# Nanobody variants against a Streptomyces DUF1843 domain-containing protein

The target is a DUF1843 domain-containing protein from Streptomyces.

Target sequence: MSADATSYTALYDPEKDALGYVPPLATVLDRAREVLEEKATANIHDHTEMLRAAVSLEMRLRQLVAALEAEGRA

Starting nanobody, numbered sequentially rather than by an antibody scheme: QVQLVESGGGLVQAGGSLRLSCAASGFTDFLYAIAWFRRAPGKEREFVAQIELIEGDIFYTDSVKGRFTISRDHAKNTVSLQMNSLRPEDTAVYYCATQRLLTRDTYWGQGTRVTVSA

Here is the predicted structure of the unmutated complex.
């Protein structure tokens, strides 16, 4: 049985979506540090809290990658 | 399943206003952002505005800054795009979209047409 290729080839294009919306690198870094501190004390036994932390951290990482690429540091 | 339904499109004269709404249903707690995109006839889809559901950060493309305002009504689980000072170049089909946590699956609404007459 072949894998469901459509589930691995999501329609989202991170380069286009991220590039249409990229804050300055310094702003992205400051926000990322703030979120890292906020999530450092998350209750690892609270499933919902951990899922919310994962989503928040993923967004910060995507913004950081996009900001670095915009500055030519990829 | 995640579903997005746009409403509020229509015909308006240049300088006028419209308010679009995007109603989301499903597992919205796992969504990280709701965004508006638009596609004018014969052109590629372009980003308009985004609001993050977890942190509340808001972002706009340059051509709409100061004219468009994105907001969320948490009680109704809807996201609105208030469009003021409309121009003929804003004519497009407007889509709301979201990306699911960690899988990067993108969900799109069917779109709502906005026509701005000169």
């Amino acid at each position: 049985m072949s894998a469901d290729a459509t589930s691995y080839t999501a329609l989202y294009d991170p380069e286009k979506d991220a590039l249409g919306y990229v804050p300055p690198l310094a702003t992205v870094l400051d926000r990322a540090r703030e979120v890292l501190e906020e999530k450092a004390t998350a209750n690892i036994h609270d499933h919902t809290e951990m899922l919310r932390a994962a989503v928040s951290l993923e967004m910060r990482l995507r913004q950081l990658v996009a900001a670095l690429e915009a500055e030519g540091r990829a | 399943q995640v579903q997005l339904v746009e409403s509020g499109g229509g015909l308006v004269q240049a300088g006028g206003s419209l308010r679009l709404s995007c109603a989301a249903s499903g597992f919205t707690d796992f969504l990280y952002a709701i965004a508006w995109f638009r596609r004018a006839p014969g052109k590629e889809r372009e980003f308009v505005a985004q609001i993050e559901l977890i942190e509340g950060d808001i972002f706009y493309t340059d051509s709409v800054k100061g004219r468009f305002t994105i907001s969320r009504d948490h009680a109704k689980n809807t996201v609105s795009l208030q469009m003021n000072s409309l121009r003929p170049e804003d004519t497009a089909v407007y889509y709301c979209a979201t990306q699911r946590l960690l899988t990067r699956d993108t969900y799109w609404g069917q779109g709502t047409r906005v026509t701005v007459s000169a």

All structures and binding effects described here are computed predictions, not measurements.

## F59M + L102D

With F59M + L102D, the binder is predicted to bind less tightly than the starting design. Its CDR2 residue F59 originally rests against target Y21 and P23, while L102 in CDR3 grazes target E58. The candidate has no reliable pose, but losing an aromatic ring and placing an acid near E58 are both plausible costs. The starting sequence remains the working design.

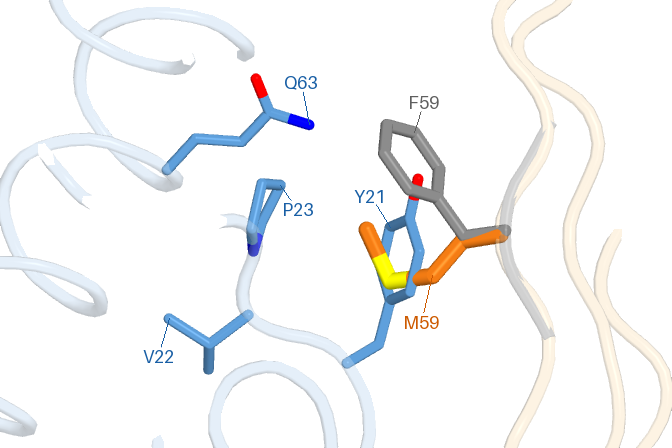
F59M overlaid on the earlier pose, with the old side chain gray, the new one orange and target Y21, V22, P23 and Q63 blue. These views use one predicted model apiece and draw its polar contacts as dashes; a bond that most other predictions lack is treated as absent in the text.

## Y32F + E55R + D105S

The Y32F + E55R + D105S variant is expected to leave the binder less able to bind, and is set aside. Binder Y32 in CDR1 hydrogen-bonds to target R62, E55 in CDR2 pairs with target R31, and D105 in CDR3 makes no stable contact. The candidate cannot be placed confidently, although phenylalanine lacks the bonding hydroxyl and arginine might repel R31.

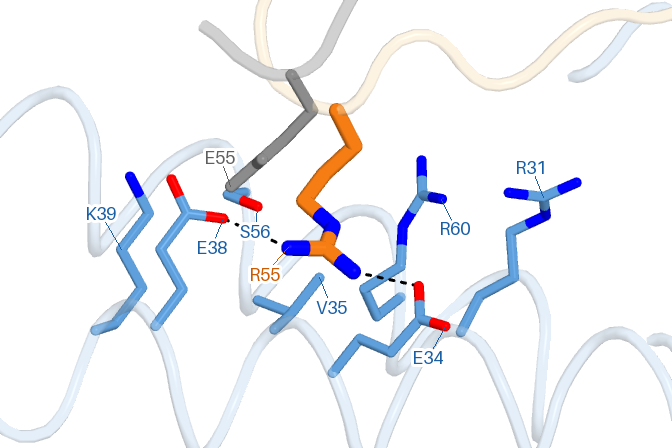
E55R with target R31, E38, K39, S56 and R60.

## E55D + L102F

E55D + L102F is predicted to be about on par with the working design, which stays unchanged. The shorter binder D55 keeps the hydrogen bond to target S56 and switches its salt bridge from target R31 to R60. Binder F102, like the leucine, only brushes target E58. New contacts from binder F47 and Q50 to target G20 bring no evident net gain.

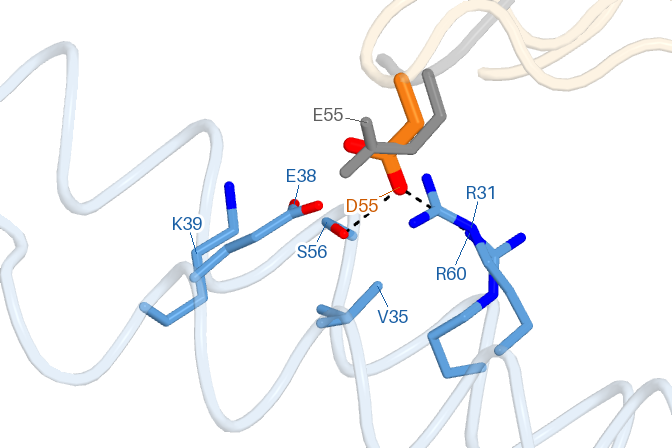
E55D with target R31, S56 and R60.

## Y32K + E52R

When introduced into the binder, Y32K + E52R impairs predicted binding and is dropped. Binder Y32 lies across target V55, M59 and R62, and E52 in CDR2 forms a salt bridge with target R60. No dependable pose emerges, but the new positive charges would probably sit uncomfortably close to these arginines.

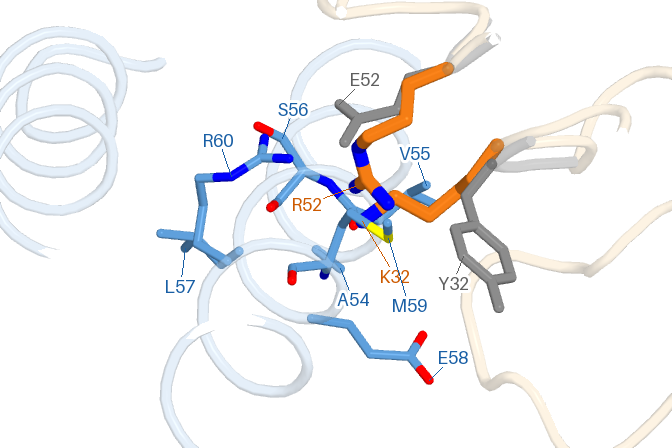
Y32K + E52R overlaid on the earlier pose, with target V55, E58, M59 and R60.

## E52Y + D57E

With E52Y + D57E, the modelled binder appears to bind less tightly, so neither mutation is kept. In CDR2, binder E52 and D57 pair with target R60 and R31, respectively. Tyrosine removes the charge facing R60 and glutamate lengthens the acid facing R31. Either could disturb the fit, though the new contacts are uncertain.

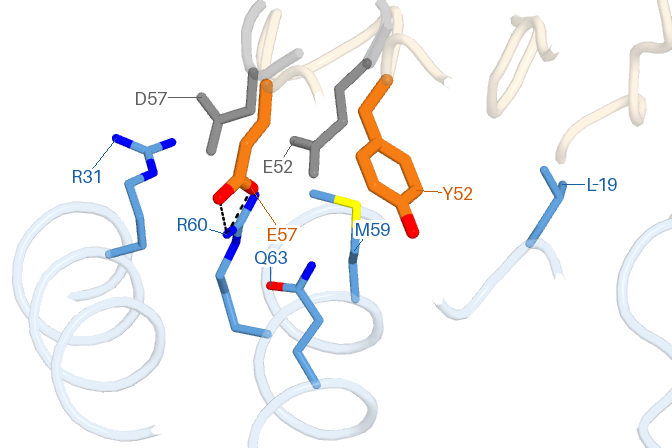
E52Y + D57E with target R31, M59, R60 and Q63.

## F30T + D57S

The F30T + D57S variant is predicted to be less able to bind and is not retained. Binder F30 in CDR1 normally touches target L51, while D57 pairs with target R31. The candidate yields no trustworthy pose, but small, neutral, polar replacements would presumably weaken the hydrophobic contact and remove the salt bridge.

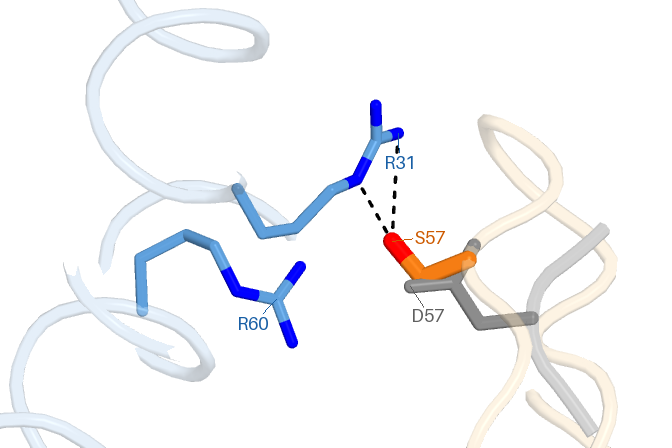
D57S with target R31 and R60.

## L101A + L102F + R104G

L101A + L102F + R104G gives a better predicted binder than the working design. In CDR3, A101 keeps the contact with target V55, and G104 removes a positive charge beside target R62. Where leucine only grazed target E58, F102 lies against A54, V55 and E58, and its backbone hydrogen-bonds to E58 and R62. Binder Y32 also gains a hydrogen bond to E58, while binder Q99 loses its bond to R62.

F102 made little contact when paired with E55D, so smaller neighbours and reduced repulsion may be what lets the loop settle. All three mutations are carried forward.

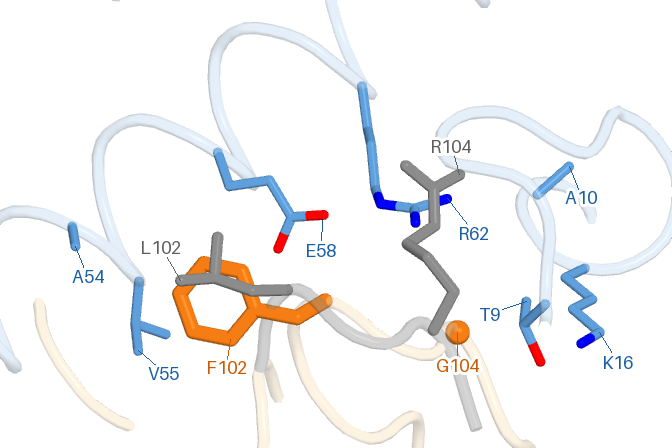
R104G and L102F with target A54, V55, E58 and R62.

## E52W + F102K

Introducing E52W + F102K severely impairs predicted binding, and the candidate is discarded. Tryptophan puts a bulky neutral ring where binder E52 paired with target R60. Lysine puts a charge where binder F102 covered target A54, V55 and E58. Both could be costly, but there is no reliable pose to show how.

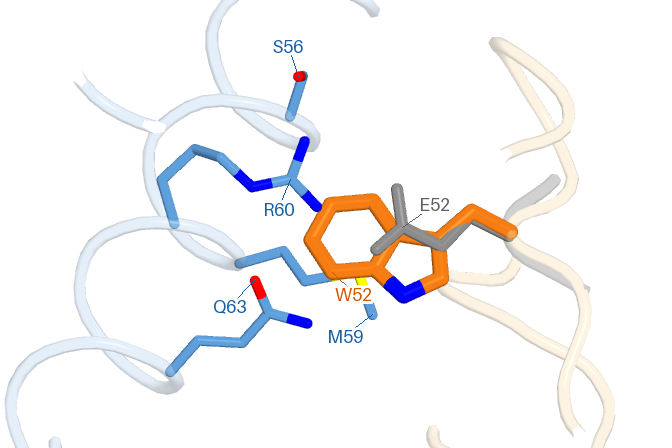
E52W overlaid on the earlier pose, with target S56, M59, R60 and Q63.

## I54P + D57E + D105L

With I54P + D57E + D105L, the binder is computed to bind far less tightly. The pose shifts, and CDR2 position 54 trades contacts with target R52 and V55 for S56. Binder E57 still pairs with target R31 but approaches the like-charged E34, while binder L105 makes no lasting contact. Proline's backbone constraint and the acid repulsion are possible causes. The working design stands.

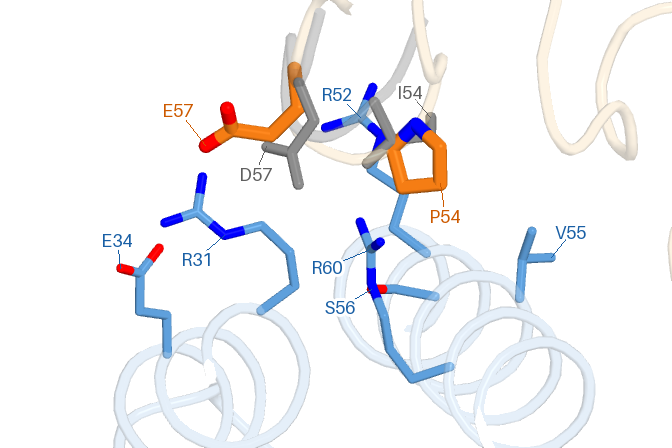
I54P and D57E with target R31, E34, R52, V55 and S56.

## Y32I + I54E + A101N

The Y32I + I54E + A101N variant is expected to be less able to bind and is not adopted. Binder I32 still touches target M59 and R62 but loses tyrosine's hydrogen bonds and its packing against V55 and E58. Binder E54 retains only target R52, and binder F102 loses V55 and its backbone bond to R62. Polar N101 stays against V55, so poorer hydrophobic cover of this target valine may contribute.

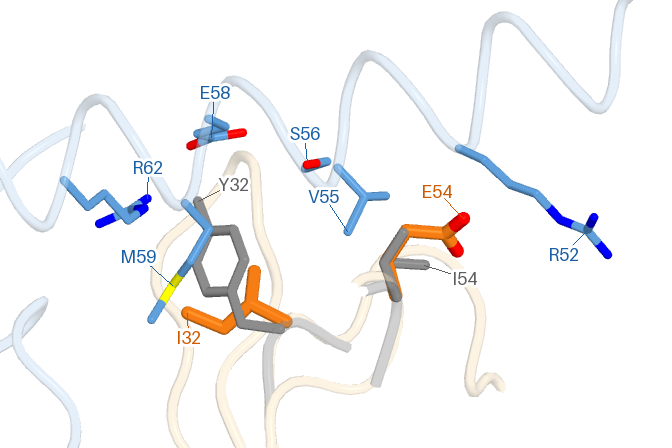
Y32I and I54E with target R52, V55, E58, M59 and R62.

## F30Y + D57Y

F30Y + D57Y is predicted to make a better binder than the working design. Binder position 57 gives up its salt bridge with target R31, and the tyrosine instead lies against R31, V35 and R60 and hydrogen-bonds to E34. The pose shifts, binder position 30 leaves target L51, and binder F102 loses its backbone bond to target R62. The broad contact of Y57 is a plausible source of the gain, although it is not tested alone. Both mutations are carried forward.

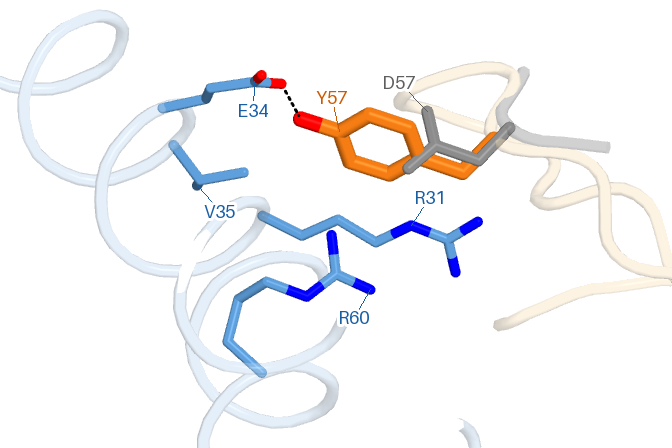
D57Y with target R31, E34, V35 and R60.

## Y32L + F102L

When introduced into the working design, Y32L + F102L improves predicted binding. Binder L32 keeps the packing against target V55, E58, M59 and R62 without tyrosine's hydrogen bonds. The restored binder L102 holds the backbone bond to E58 but loses the ring's packing. The pose shifts, and binder T106 reaches target A18. These changes, mostly losses, do not readily explain the gain. Both mutations are kept.

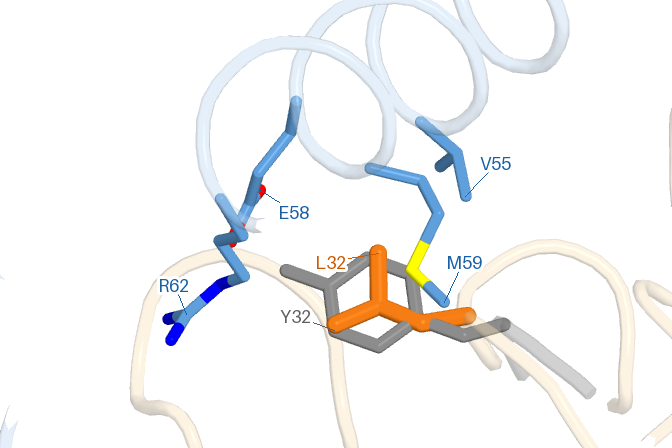
Y32L with target V55, E58, M59 and R62.

## L32Y + Q50A

With L32Y + Q50A, the modelled binder appears to bind less tightly, and the working design is retained. Binder Y32 regains hydrogen bonds to target E58 and R62. In CDR2, Q50 only skims target L19, M59 and Q63, whereas A50 touches Y21. Binder Y30 and L102 also add packing, so the contacts leave the decline unexplained.

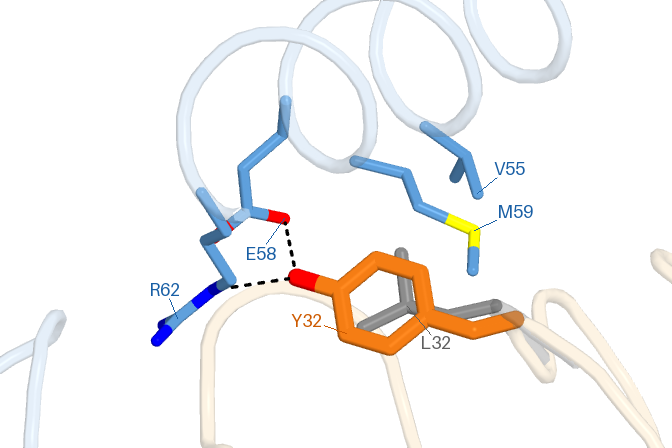
L32Y with target V55, E58, M59 and R62.

## Y30F + E55D + Y57D

The Y30F + E55D + Y57D variant is expected to be about as able to bind as the working design, and does not replace it. Binder F30 returns to target L51. Binder D57 exchanges tyrosine's contacts for salt bridges with target R31 and R60, and binder D55 pairs with R60 as well as K39. The backbone bond from binder I58 to R31 disappears. The new charge pairs and packing may roughly offset the losses.

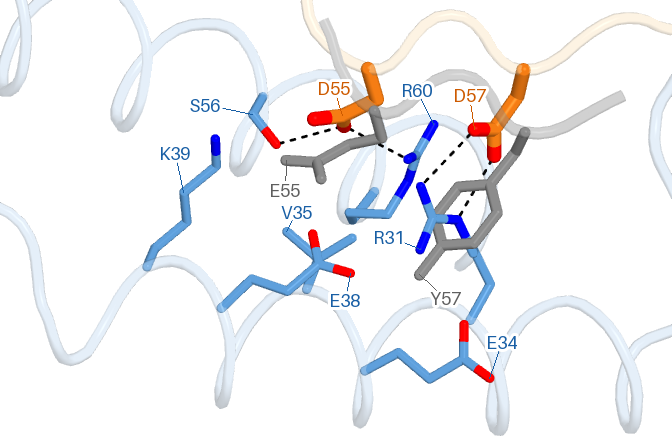
E55D and Y57D with target R31, E34, K39 and R60.

## T98I + Q99H

T98I + Q99H gives a far poorer predicted binder and is rejected. In the working design's CDR3, T98 lightly touches target L19, while Q99 rests against L19 and hydrogen-bonds to target D17. The candidate's pose is unresolved. Histidine may fail to reproduce glutamine's bonding geometry, or isoleucine may crowd the base of CDR3.

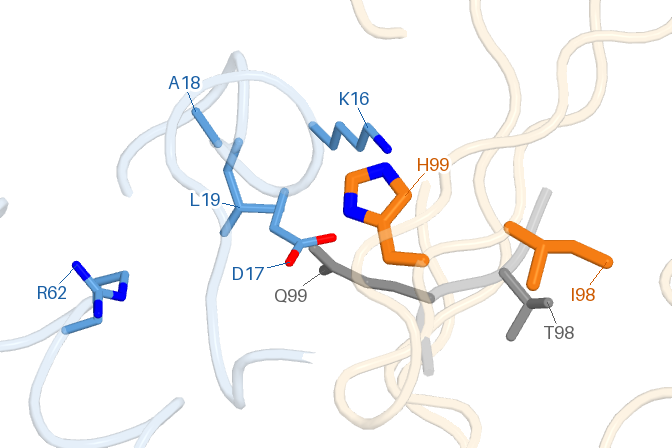
T98I + Q99H with target D17, A18, L19 and R62.

## L32S + E55D + Y57E

Introducing L32S + E55D + Y57E greatly impairs predicted binding, so none of these mutations is kept. Binder S32 scarcely reaches target V55 and M59. Binder E57 pairs with target R31 but loses tyrosine's contacts with E34, V35 and R60, while binder D55 adds a salt bridge to R60. Because E55D also occurs in candidates with little net change, lost packing at positions 32 and 57 is the likelier cause.

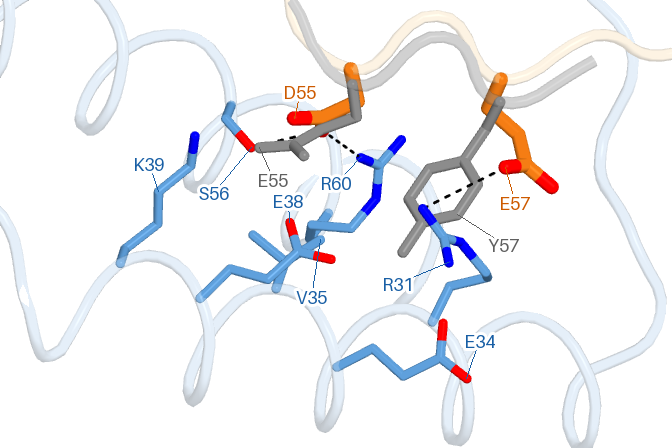
E55D and Y57E with target R31, E34, V35, K39 and R60.

## L32Y + I54V + E55D

With L32Y + I54V + E55D, the binder is predicted to bind far less tightly, and the candidate is set aside. The pose shifts as binder Y32 regains hydrogen bonds to target E58 and R62 but stops packing against R62. Binder V54 loses target S56, and binder D55 gains a salt bridge to target R60 but no longer packs against V35 or S56. Shortening adjacent CDR2 side chains may loosen the fit, though no single mutation can be blamed.

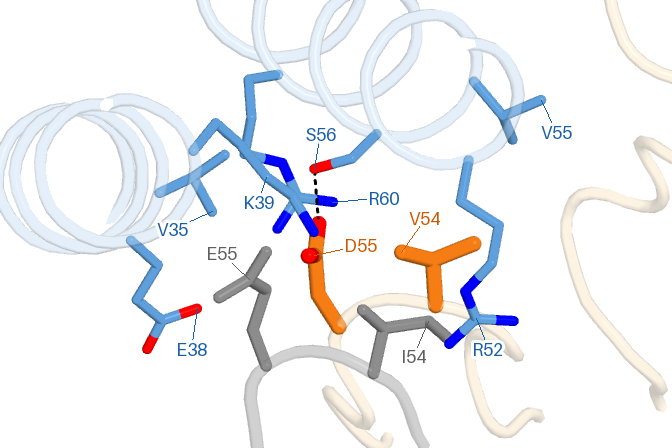
E55D and I54V with target V35, R52, V55, S56 and R60.

## The final design and what the predictions favor

The best design overall is the working design reached with Y32L + F102L. It differs from the start by F30Y + Y32L + D57Y + L101A + R104G and is predicted to bind far better, with moderate confidence in the modelled interface.

Final sequence: QVQLVESGGGLVQAGGSLRLSCAASGFTDYLLAIAWFRRAPGKEREFVAQIELIEGYIFYTDSVKGRFTISRDHAKNTVSLQMNSLRPEDTAVYYCATQRALTGDTYWGQGTRVTVSA

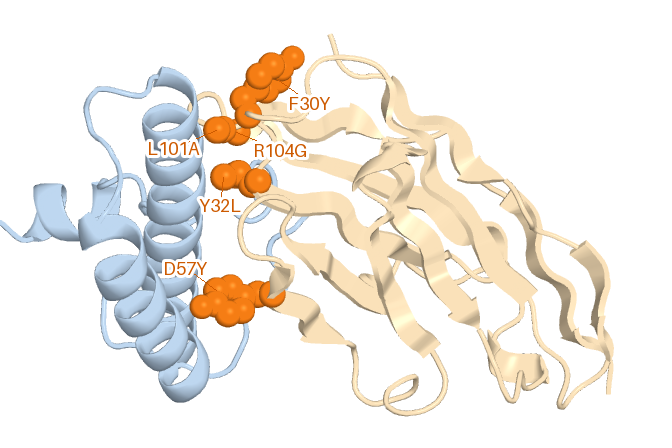
The final complex, with the target pale blue, the binder pale orange and side chains that differ from the start shown as orange spheres.

Mutations are always tested in groups, so preferences at single positions are inferences. The predictions favor hydrophobic cover of the target helix around V55 and M59, supplied by leucine at binder position 32 and isoleucine at 54. In CDR3 they favor small residues at 101 and 104, with no positive charge beside target R62. Binder position 102 bonds to target E58 through its backbone, whether it is leucine or phenylalanine.

In CDR2, the favored pattern is glutamate at 52 facing target R60, an acid at 55 near target K39 and S56, and tyrosine at 57 spanning target R31, E34, V35 and R60. Aspartate at 57 is comparable when accompanied by binder F30 and D55. The target loop from D17 to P24 is held by the binder's aromatic F37, F47 and F59 and its hydrogen-bonding Q99.

The predictions disfavor candidates that replace the acid at binder position 52, put positive charge at 32 or 55, shrink 32 to serine, lengthen the acid at 57, or alter I54, F59 or the T98 and Q99 pair. Extra hydrogen bonds or salt bridges alone do not ensure better predicted binding.